The binder covers a mostly helical surface of the TfoX N-terminal domain-containing protein from Simiduia, where a stretch of nonpolar side chains is bordered by tyrosine, glutamine and glutamate. The binder itself is a 72-residue minibinder that meets this surface with its second and third helices. Every structure and outcome here is computed, with no laboratory measurement behind it.

Target sequence: MAQDQEFVTYVLAQLELASAVTGLPTKSHHHFNAASFSLGGDRVALIVNNTLFMHLNAEAVRRWLPDTQPLQPAGVSLDSQFYPVPLAWLGDIERLSDCLQSAISHTPCQKATA

Starting binder sequence: HEIDMEEIFEEELNKVAGGSLALKRKARFFMKNMIRMAKLILRKRGLSTSSSRGERVAKREMRKMIRKVLGL

Here is the predicted structure of the unmutated complex.
């Protein structure tokens, strides 16, 4: 069974709503077997195999998803990766908003400190 | 005096969807989440839910969310 397009449409709508607090532009790309969602120019979510993956940093993972393994393309070793989120999060708009805000680079003071 | 967010949602929905029952049904599916997001936006901007400025922002943000969900 291919990816459920009604599921993808619902999740993209939820991501649009959850991003409203940021005031940043959004863009989605919806293919038959995959979808992606960008916020402020950063790709922050993927929808693959009827599963929402969100770009989370290590702190967010430790706090919210301590026992979850990331989507693992071979050879990827970054400080933050895409993690499958629990099904219960899809209807939890405040949780989605927190995740989206943590996923974007939010340093107006720039790279002076790391 | 607290803002009635369901009343704001319905008022803005009627403006966006007109008489279309299909569009209204679609937007109402997301109503609770839109209200939660409007409250979060007010809180993050330091706006009171009882102020006229807070009400105006809630109306504007609610309408934007309704349009996005409906693809308008």
């Amino acid at each position: 069974m291919a990816q459920d397009q009604e599921f993808v449409t619902y999740v993209l709508a939820q991501l649009e709503l959850a991003s409203a607090v940021t005031g940043l532009p959004t863009k989605s790309h919806h293919h038959f077997n995959a979808a992606s969602f960008s916020l402020g120019g950063d790709r922050v979510a993927l929808i693959v195999n009827n599963t929402l993956f969100m770009h989370l940093n290590a702190e967010a993972v430790r706090r919210w998803l301590p026992d979850t393994q990331p989507l693992q393309p071979a050879g990827v070793s970054l400080d933050s990766q895409f993690y499958p989120v629990p099904l219960a999060w899809l209807g939890d708009i405040e949780r989605l908003s927190d995740c989206l805000q943590s996923a974007i680079s939010h340093t107006p003071c720039q790279k002076a400190t790391a | 005096h607290e803002i009635d967010m369901e009343e704001i949602f319905e008022e803005e929905l009627n403006k966006v969807a007109g008489g279309s029952l299909a569009l209204k049904r679609k937007a109402r599916f997301f109503m609770k989440n839109m209200i939660r997001m409007a409250k979060l936006i007010l809180r993050k901007r330091g706006l009171s839910t009882s102020s006229s400025r807070g009400e105006r922002v809630a109306k504007r943000e609610m309408r934007k969310m309704i349009r996005k969900v409906l693809g308008l």

In the starting model, binder residues F30, M34, M37, M65 and V69 gather around target L17, while binder L40, I41 and K44 cover target V21. Binder N33 forms a hydrogen bond with target Q14, and binder K68 a salt bridge with target E16. Each mutant is built on the parent sequence, meaning the best design so far, and is compared with it. All mutations are in the binder.

The binder with M37F should bind the target far less avidly than the parent sequence. The methionine on helix 2 lies among target L17, A18, V21 and I93, whereas the phenylalanine mutant cannot be placed reliably on the target. Methionine can bend to fit its surroundings, so a reasonable inference is that a broad, rigid ring cannot find room here.

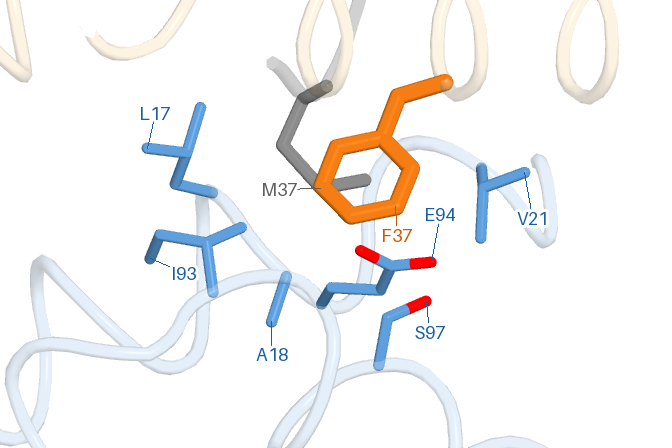
M37F near target L17, A18, V21 and I93, with the old side chain in gray, the new one in orange and target residues in blue. These views use one predicted model apiece and draw its polar contacts as dashes; some don't hold up in repeat predictions, and the text doesn't count them.

The F30Y form of the binder is predicted to grip the target about as tightly. F30, on helix 2, touches target Y10, A13, Q14 and L17, and tyrosine keeps all of these except Q14. The ring seems to do the same job with or without a hydroxyl group, and the parent sequence keeps F30.

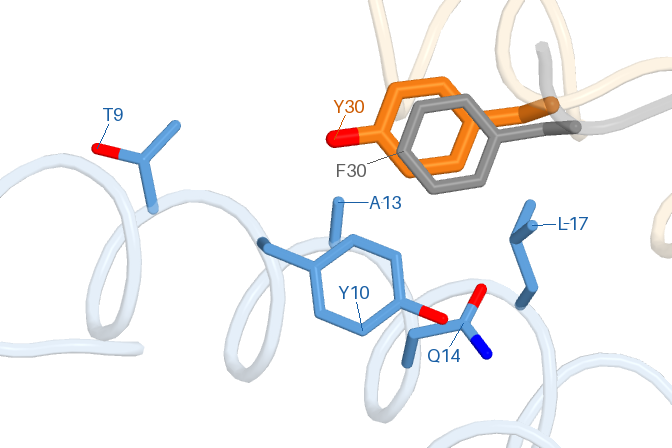
F30Y beside target Y10, A13, Q14 and L17.

With I41W, the modelled binder underperforms the parent sequence by a wide margin. I41, on helix 2, rests against target A20 and V21, and no dependable binding arrangement emerges once it becomes tryptophan. Small target side chains let a helix approach closely, which probably leaves too little space for an indole ring.

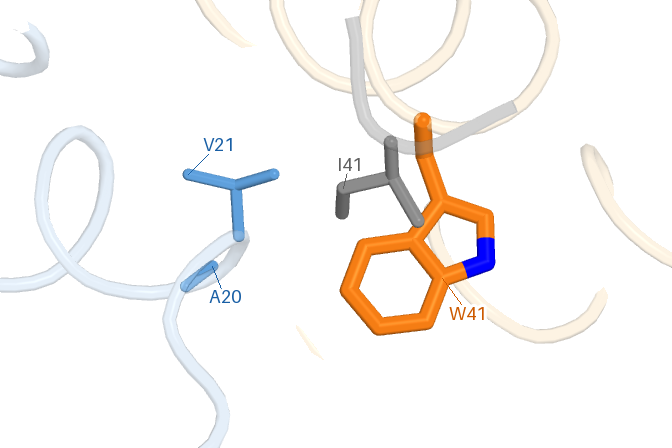
I41W facing target A20 and V21.

N33S seems to help binding in the prediction. Like the asparagine it replaces on helix 2, serine hydrogen-bonds to target Q14 and touches target I93, so the contacts alone do not explain the gain. Perhaps the shorter side chain makes the same bond with less crowding or less loss of freedom. N33S joins the parent sequence.

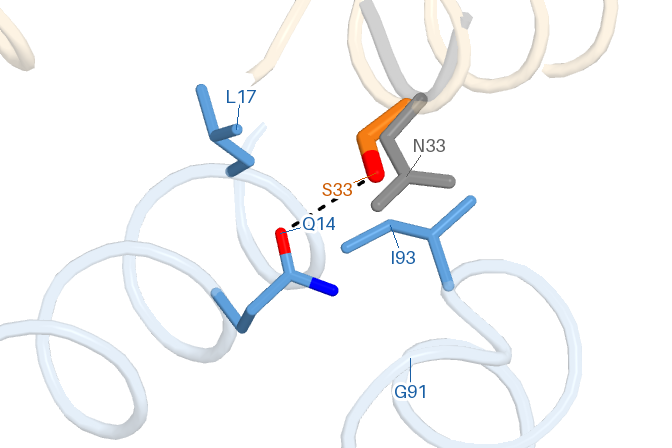
N33S among target Q14, L17, G91 and I93.

The sequence containing M65L is expected to bind with essentially unchanged tightness. M65, on helix 3, reaches target L17 and A20, while leucine reaches only L17. A nonpolar residue of similar size can apparently serve here without touching A20, but it brings no advantage, and M65 stays.

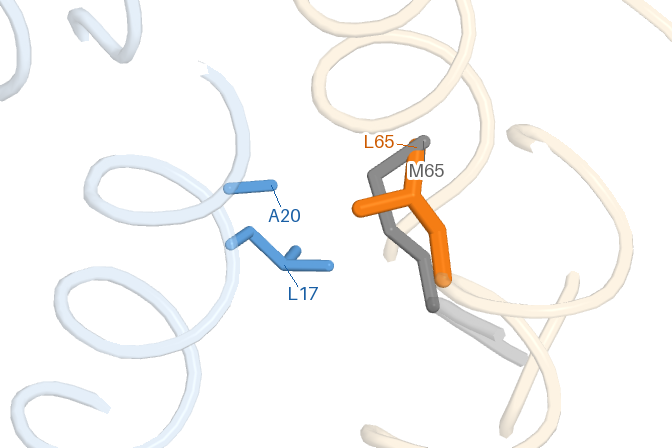
M65L next to target L17 and A20.

The binder with K68R should bind less avidly than the parent sequence. The lysine on helix 3 lies against target E16 and forms a salt bridge with it, whereas arginine only grazes target E16 and T26. Both residues are positive, but the longer arginine, with its flat charged tip, may not line up with the glutamate. Conserving a charge does not guarantee conserving its salt bridge.

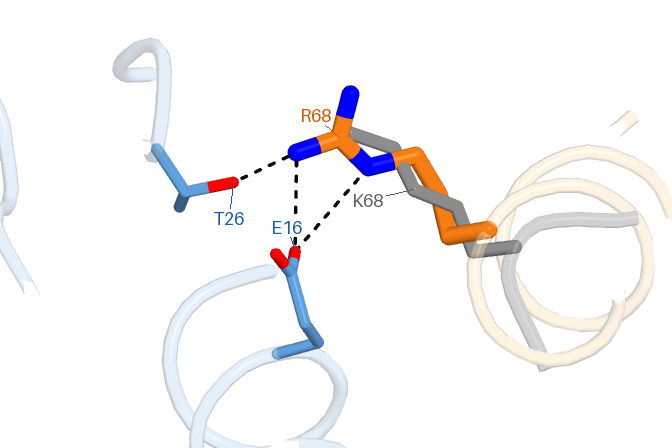
K68R with target E16 and T26.

The K44F/M65V form is predicted to grip the target much less tightly. In the parent sequence, K44 on helix 2 contacts target V21, and M65 on helix 3 contacts target L17 and A20. The double mutant has no trustworthy position on the target. The ring could be too bulky, or the valine too short or awkwardly branched, but neither mutation can be singled out when they arrive together.

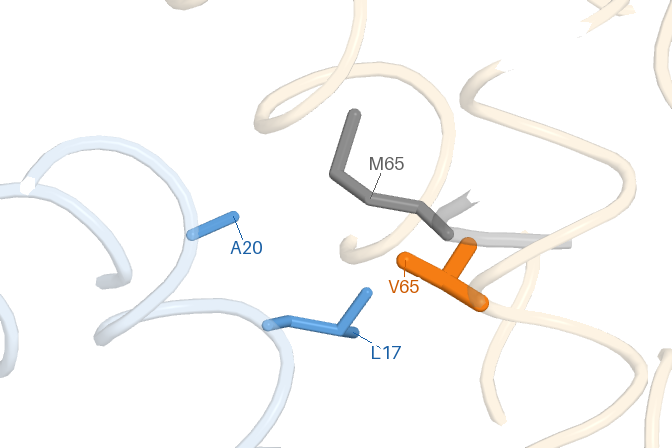
The M65V mutation of the pair, beside target L17 and A20.

With M37L, the computed performance falls far below that of the parent sequence. M37 now contacts target S97 as well as L17, A18, V21 and I93, but the leucine mutant yields no convincing complex. Because the two residues are close in size and both hydrophobic, shape is the likelier cause: leucine forks at its gamma carbon, where methionine continues as a slender chain.

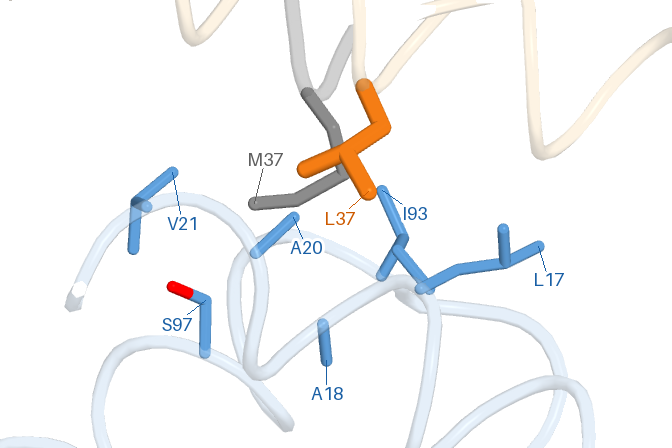
M37L amid target L17, A18, V21, I93 and S97.

V69F seems to hurt predicted binding badly. The valine on helix 3 touches target L17, and phenylalanine gives up that contact for one with target A13. The ring may be too large to sit where valine does, so extra hydrophobic bulk ends up costing a contact at the center of the patch.

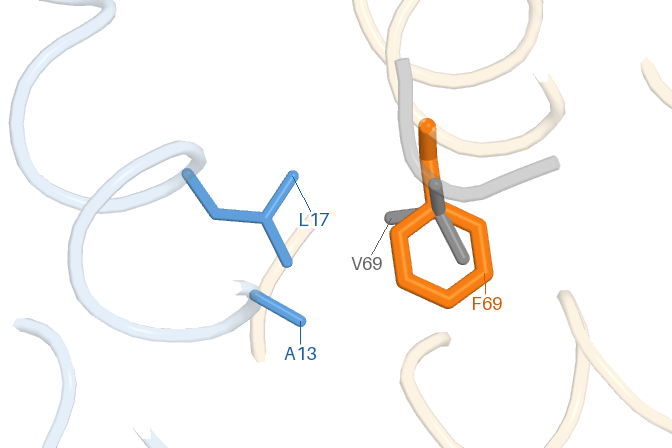
V69F alongside target A13 and L17.

The sequence containing F30Y, this time on the parent that carries S33, is expected to bind about as tightly. Tyrosine again keeps the contacts with target Y10, A13 and L17 and drops the one with Q14. Elsewhere, a salt bridge between binder R36 and target E94 disappears with no evident net cost. F30 is retained.

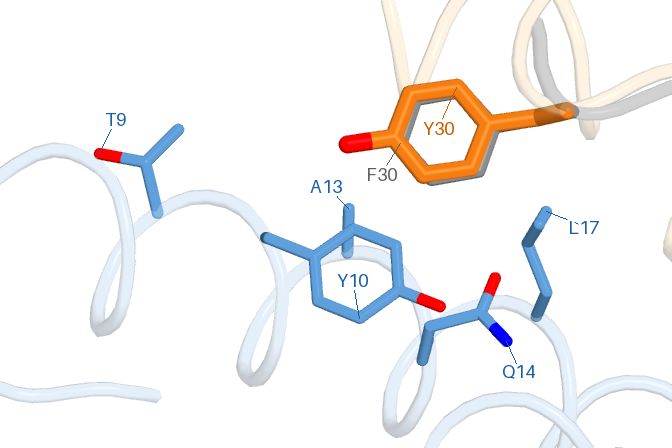
F30Y shown with target Y10, A13, Q14 and L17.

The binder with R45K should bind about as avidly as the parent sequence. Neither arginine nor lysine makes a lasting contact with the target from this helix 2 position. An exchange that preserves charge outside the interface has little obvious means of affecting it, and R45 stays.

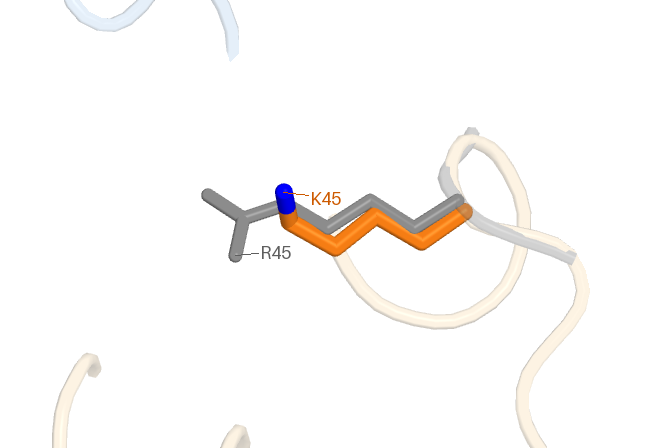
R45K, with no target residue near enough to be drawn.

The F30W form grips the target far less tightly in the model. Tryptophan touches target Y10, A13, Q14 and L17 just as phenylalanine does, so the contacts leave the loss unexplained. Since tyrosine is tolerated, the site may accept a single ring comfortably and a fused double ring only with strain.

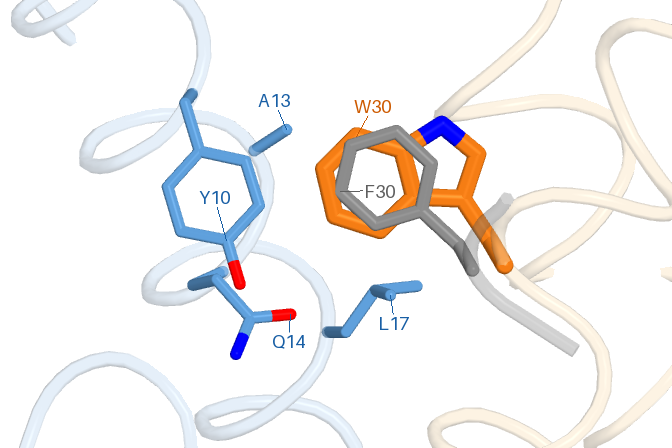
F30W against target Y10, A13, Q14 and L17.

With M37I, the binder is predicted to perform like the parent sequence. Isoleucine holds on to target L17, A18 and I93 but loses V21 and S97, and binder K44 also loses its contact with V21. The mutation is not kept, but the contrast with leucine is instructive. The two are isomers, which suggests that the position of the branch matters at this site.

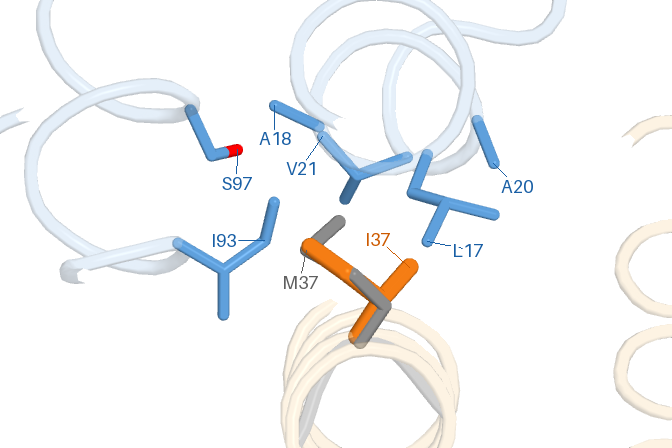
M37I among target L17, A18, V21, I93 and S97.

M37D seems to hurt modelled binding severely. The methionine's neighbors, target L17, A18, V21, I93 and S97, are mostly nonpolar, and with aspartate the binder finds no credible placement. Aspartate is small, so charge is the probable trouble: burying a carboxylate strips away its water, and none of these neighbors offers a positive charge in return.

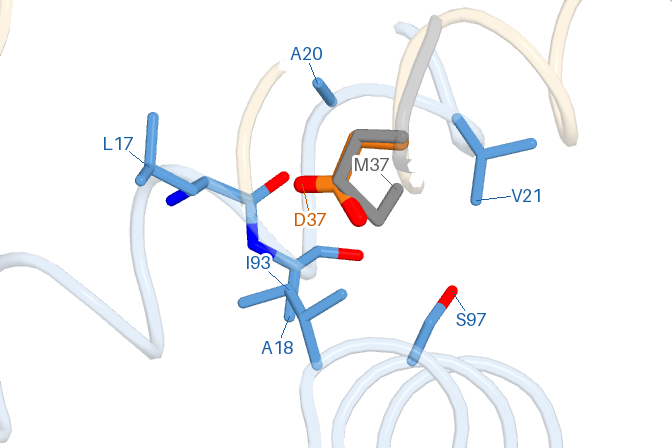
M37D laid onto the parent's pose, near target L17, A18, V21 and I93.

The sequence containing R43K/V69I is predicted to bind the target more tightly. Position 43, on helix 2, has no persistent target contact before or after. On helix 3, isoleucine keeps the valine's contact with target L17 and adds A13, whereas phenylalanine trades one for the other. That makes V69I the more plausible contributor, although no mutant separates it from R43K. Both mutations join N33S in the parent sequence.

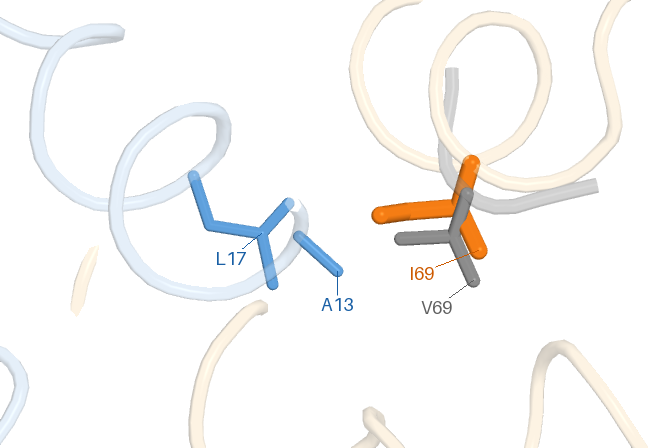
The V69I mutation of the pair, with target A13 and L17.

The binder with M65W should bind far less avidly than the parent sequence. Tryptophan still touches target L17 and A20, as methionine does, but binder I69 loses target L17 and binder M37 loses target S97. The large ring may keep its own contacts by pushing its neighbors out of place, so it pays to look beyond the mutated residue.

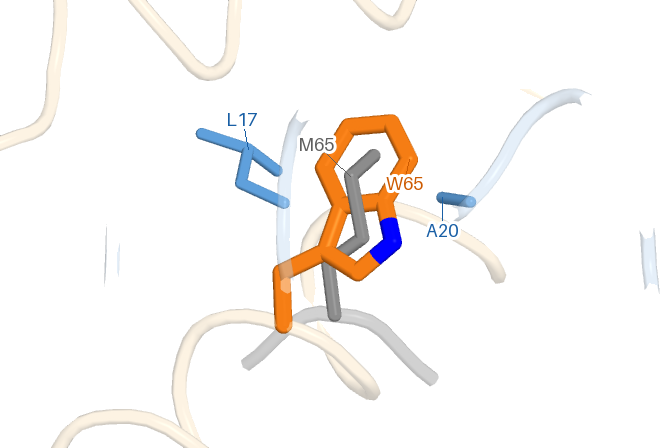
M65W facing target L17 and A20.

The M65I form is expected to grip the target much less tightly. Where methionine lies against target L17 and A20, isoleucine leaves the binder's placement uncertain. Leucine is tolerated here, so branching at the beta carbon, next to the backbone, may disturb the fit or the helix. The valine of K44F/M65V shares that feature. The ranking of leucine and isoleucine is the reverse of that at position 37.

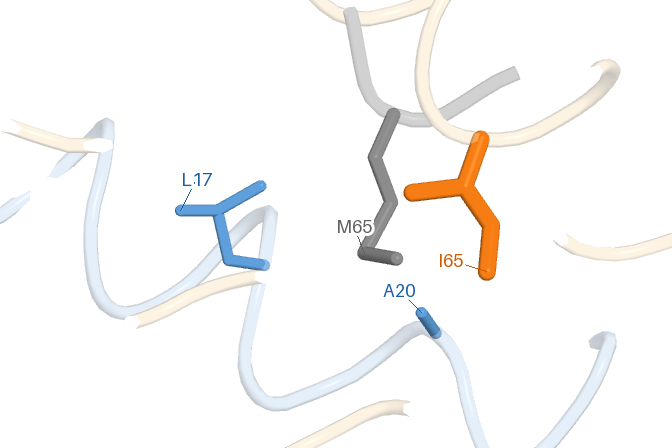
M65I laid onto the parent's pose, beside target L17 and A20.

With M37A, the modelled binder outperforms the parent sequence. In this parent, M37 touches target A18, V21, I93 and S97 but no longer L17. Alanine touches only L17, while binder R36 and L40 gain contacts with target E94. A small, helix-friendly residue may let helix 2 settle against the target, avoiding both the awkward shapes of phenylalanine and leucine and the charge of aspartate. M37A is carried forward.

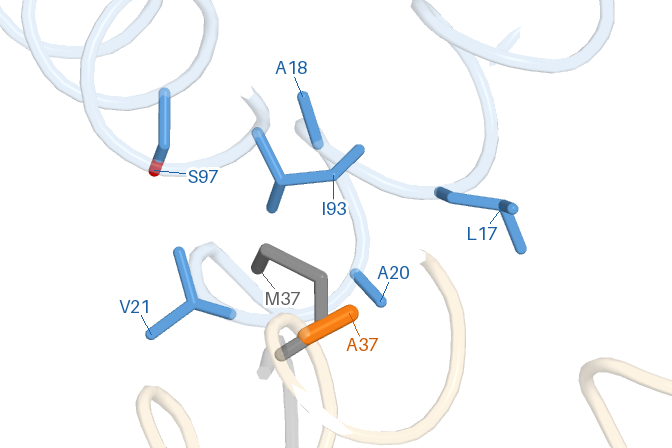
M37A surrounded by target L17, A18, V21, I93 and S97.

The best design overall is N33S/M37A/R43K/V69I. It is predicted to bind far better than the starting design, and its interface is modelled with confidence.

Final binder sequence: HEIDMEEIFEEELNKVAGGSLALKRKARFFMKSMIRAAKLILKKRGLSTSSSRGERVAKREMRKMIRKILGL

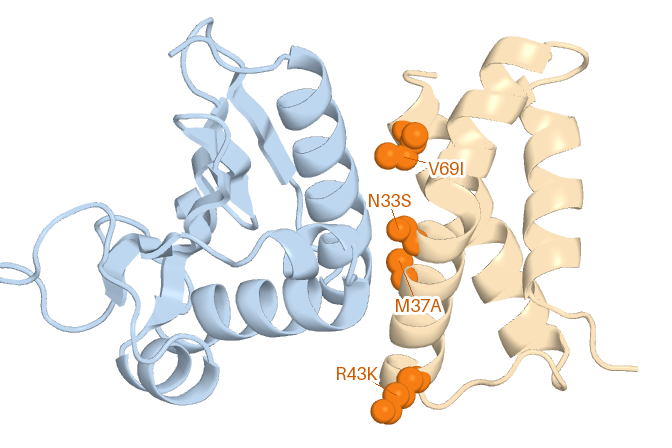
The whole final complex, with the target in pale blue, the binder in pale orange and the side chains that differ from the start as orange spheres.

Against this target, the predictions favor a close-fitting nonpolar cover over L17, supplied by binder F30, M34, A37, M65 and I69. Binder F29 and F30 extend the cover to target Y10, and binder L40, I41 and K44 extend it to target V21, with K44 also hydrogen-bonding to that residue's backbone. Around the edge, the models prefer serine at binder position 33 for the hydrogen bond to target Q14 and lysine at 68 for the salt bridge to target E16, while binder R36 and L40 lie against target E94.

Within the binder's nonpolar face, the predictions reward fit more than bulk. They favor phenylalanine or tyrosine at 30, alanine at 37 with methionine or isoleucine as workable alternatives, isoleucine at 41, methionine or leucine at 65, and probably isoleucine at 69. They argue against tryptophan at 30, 41 or 65, phenylalanine at 37 or 69, and a negative charge at 37. They also warn against assuming that a conservative exchange is safe, since leucine at 37, isoleucine at 65 and arginine at 68 each weaken predicted binding.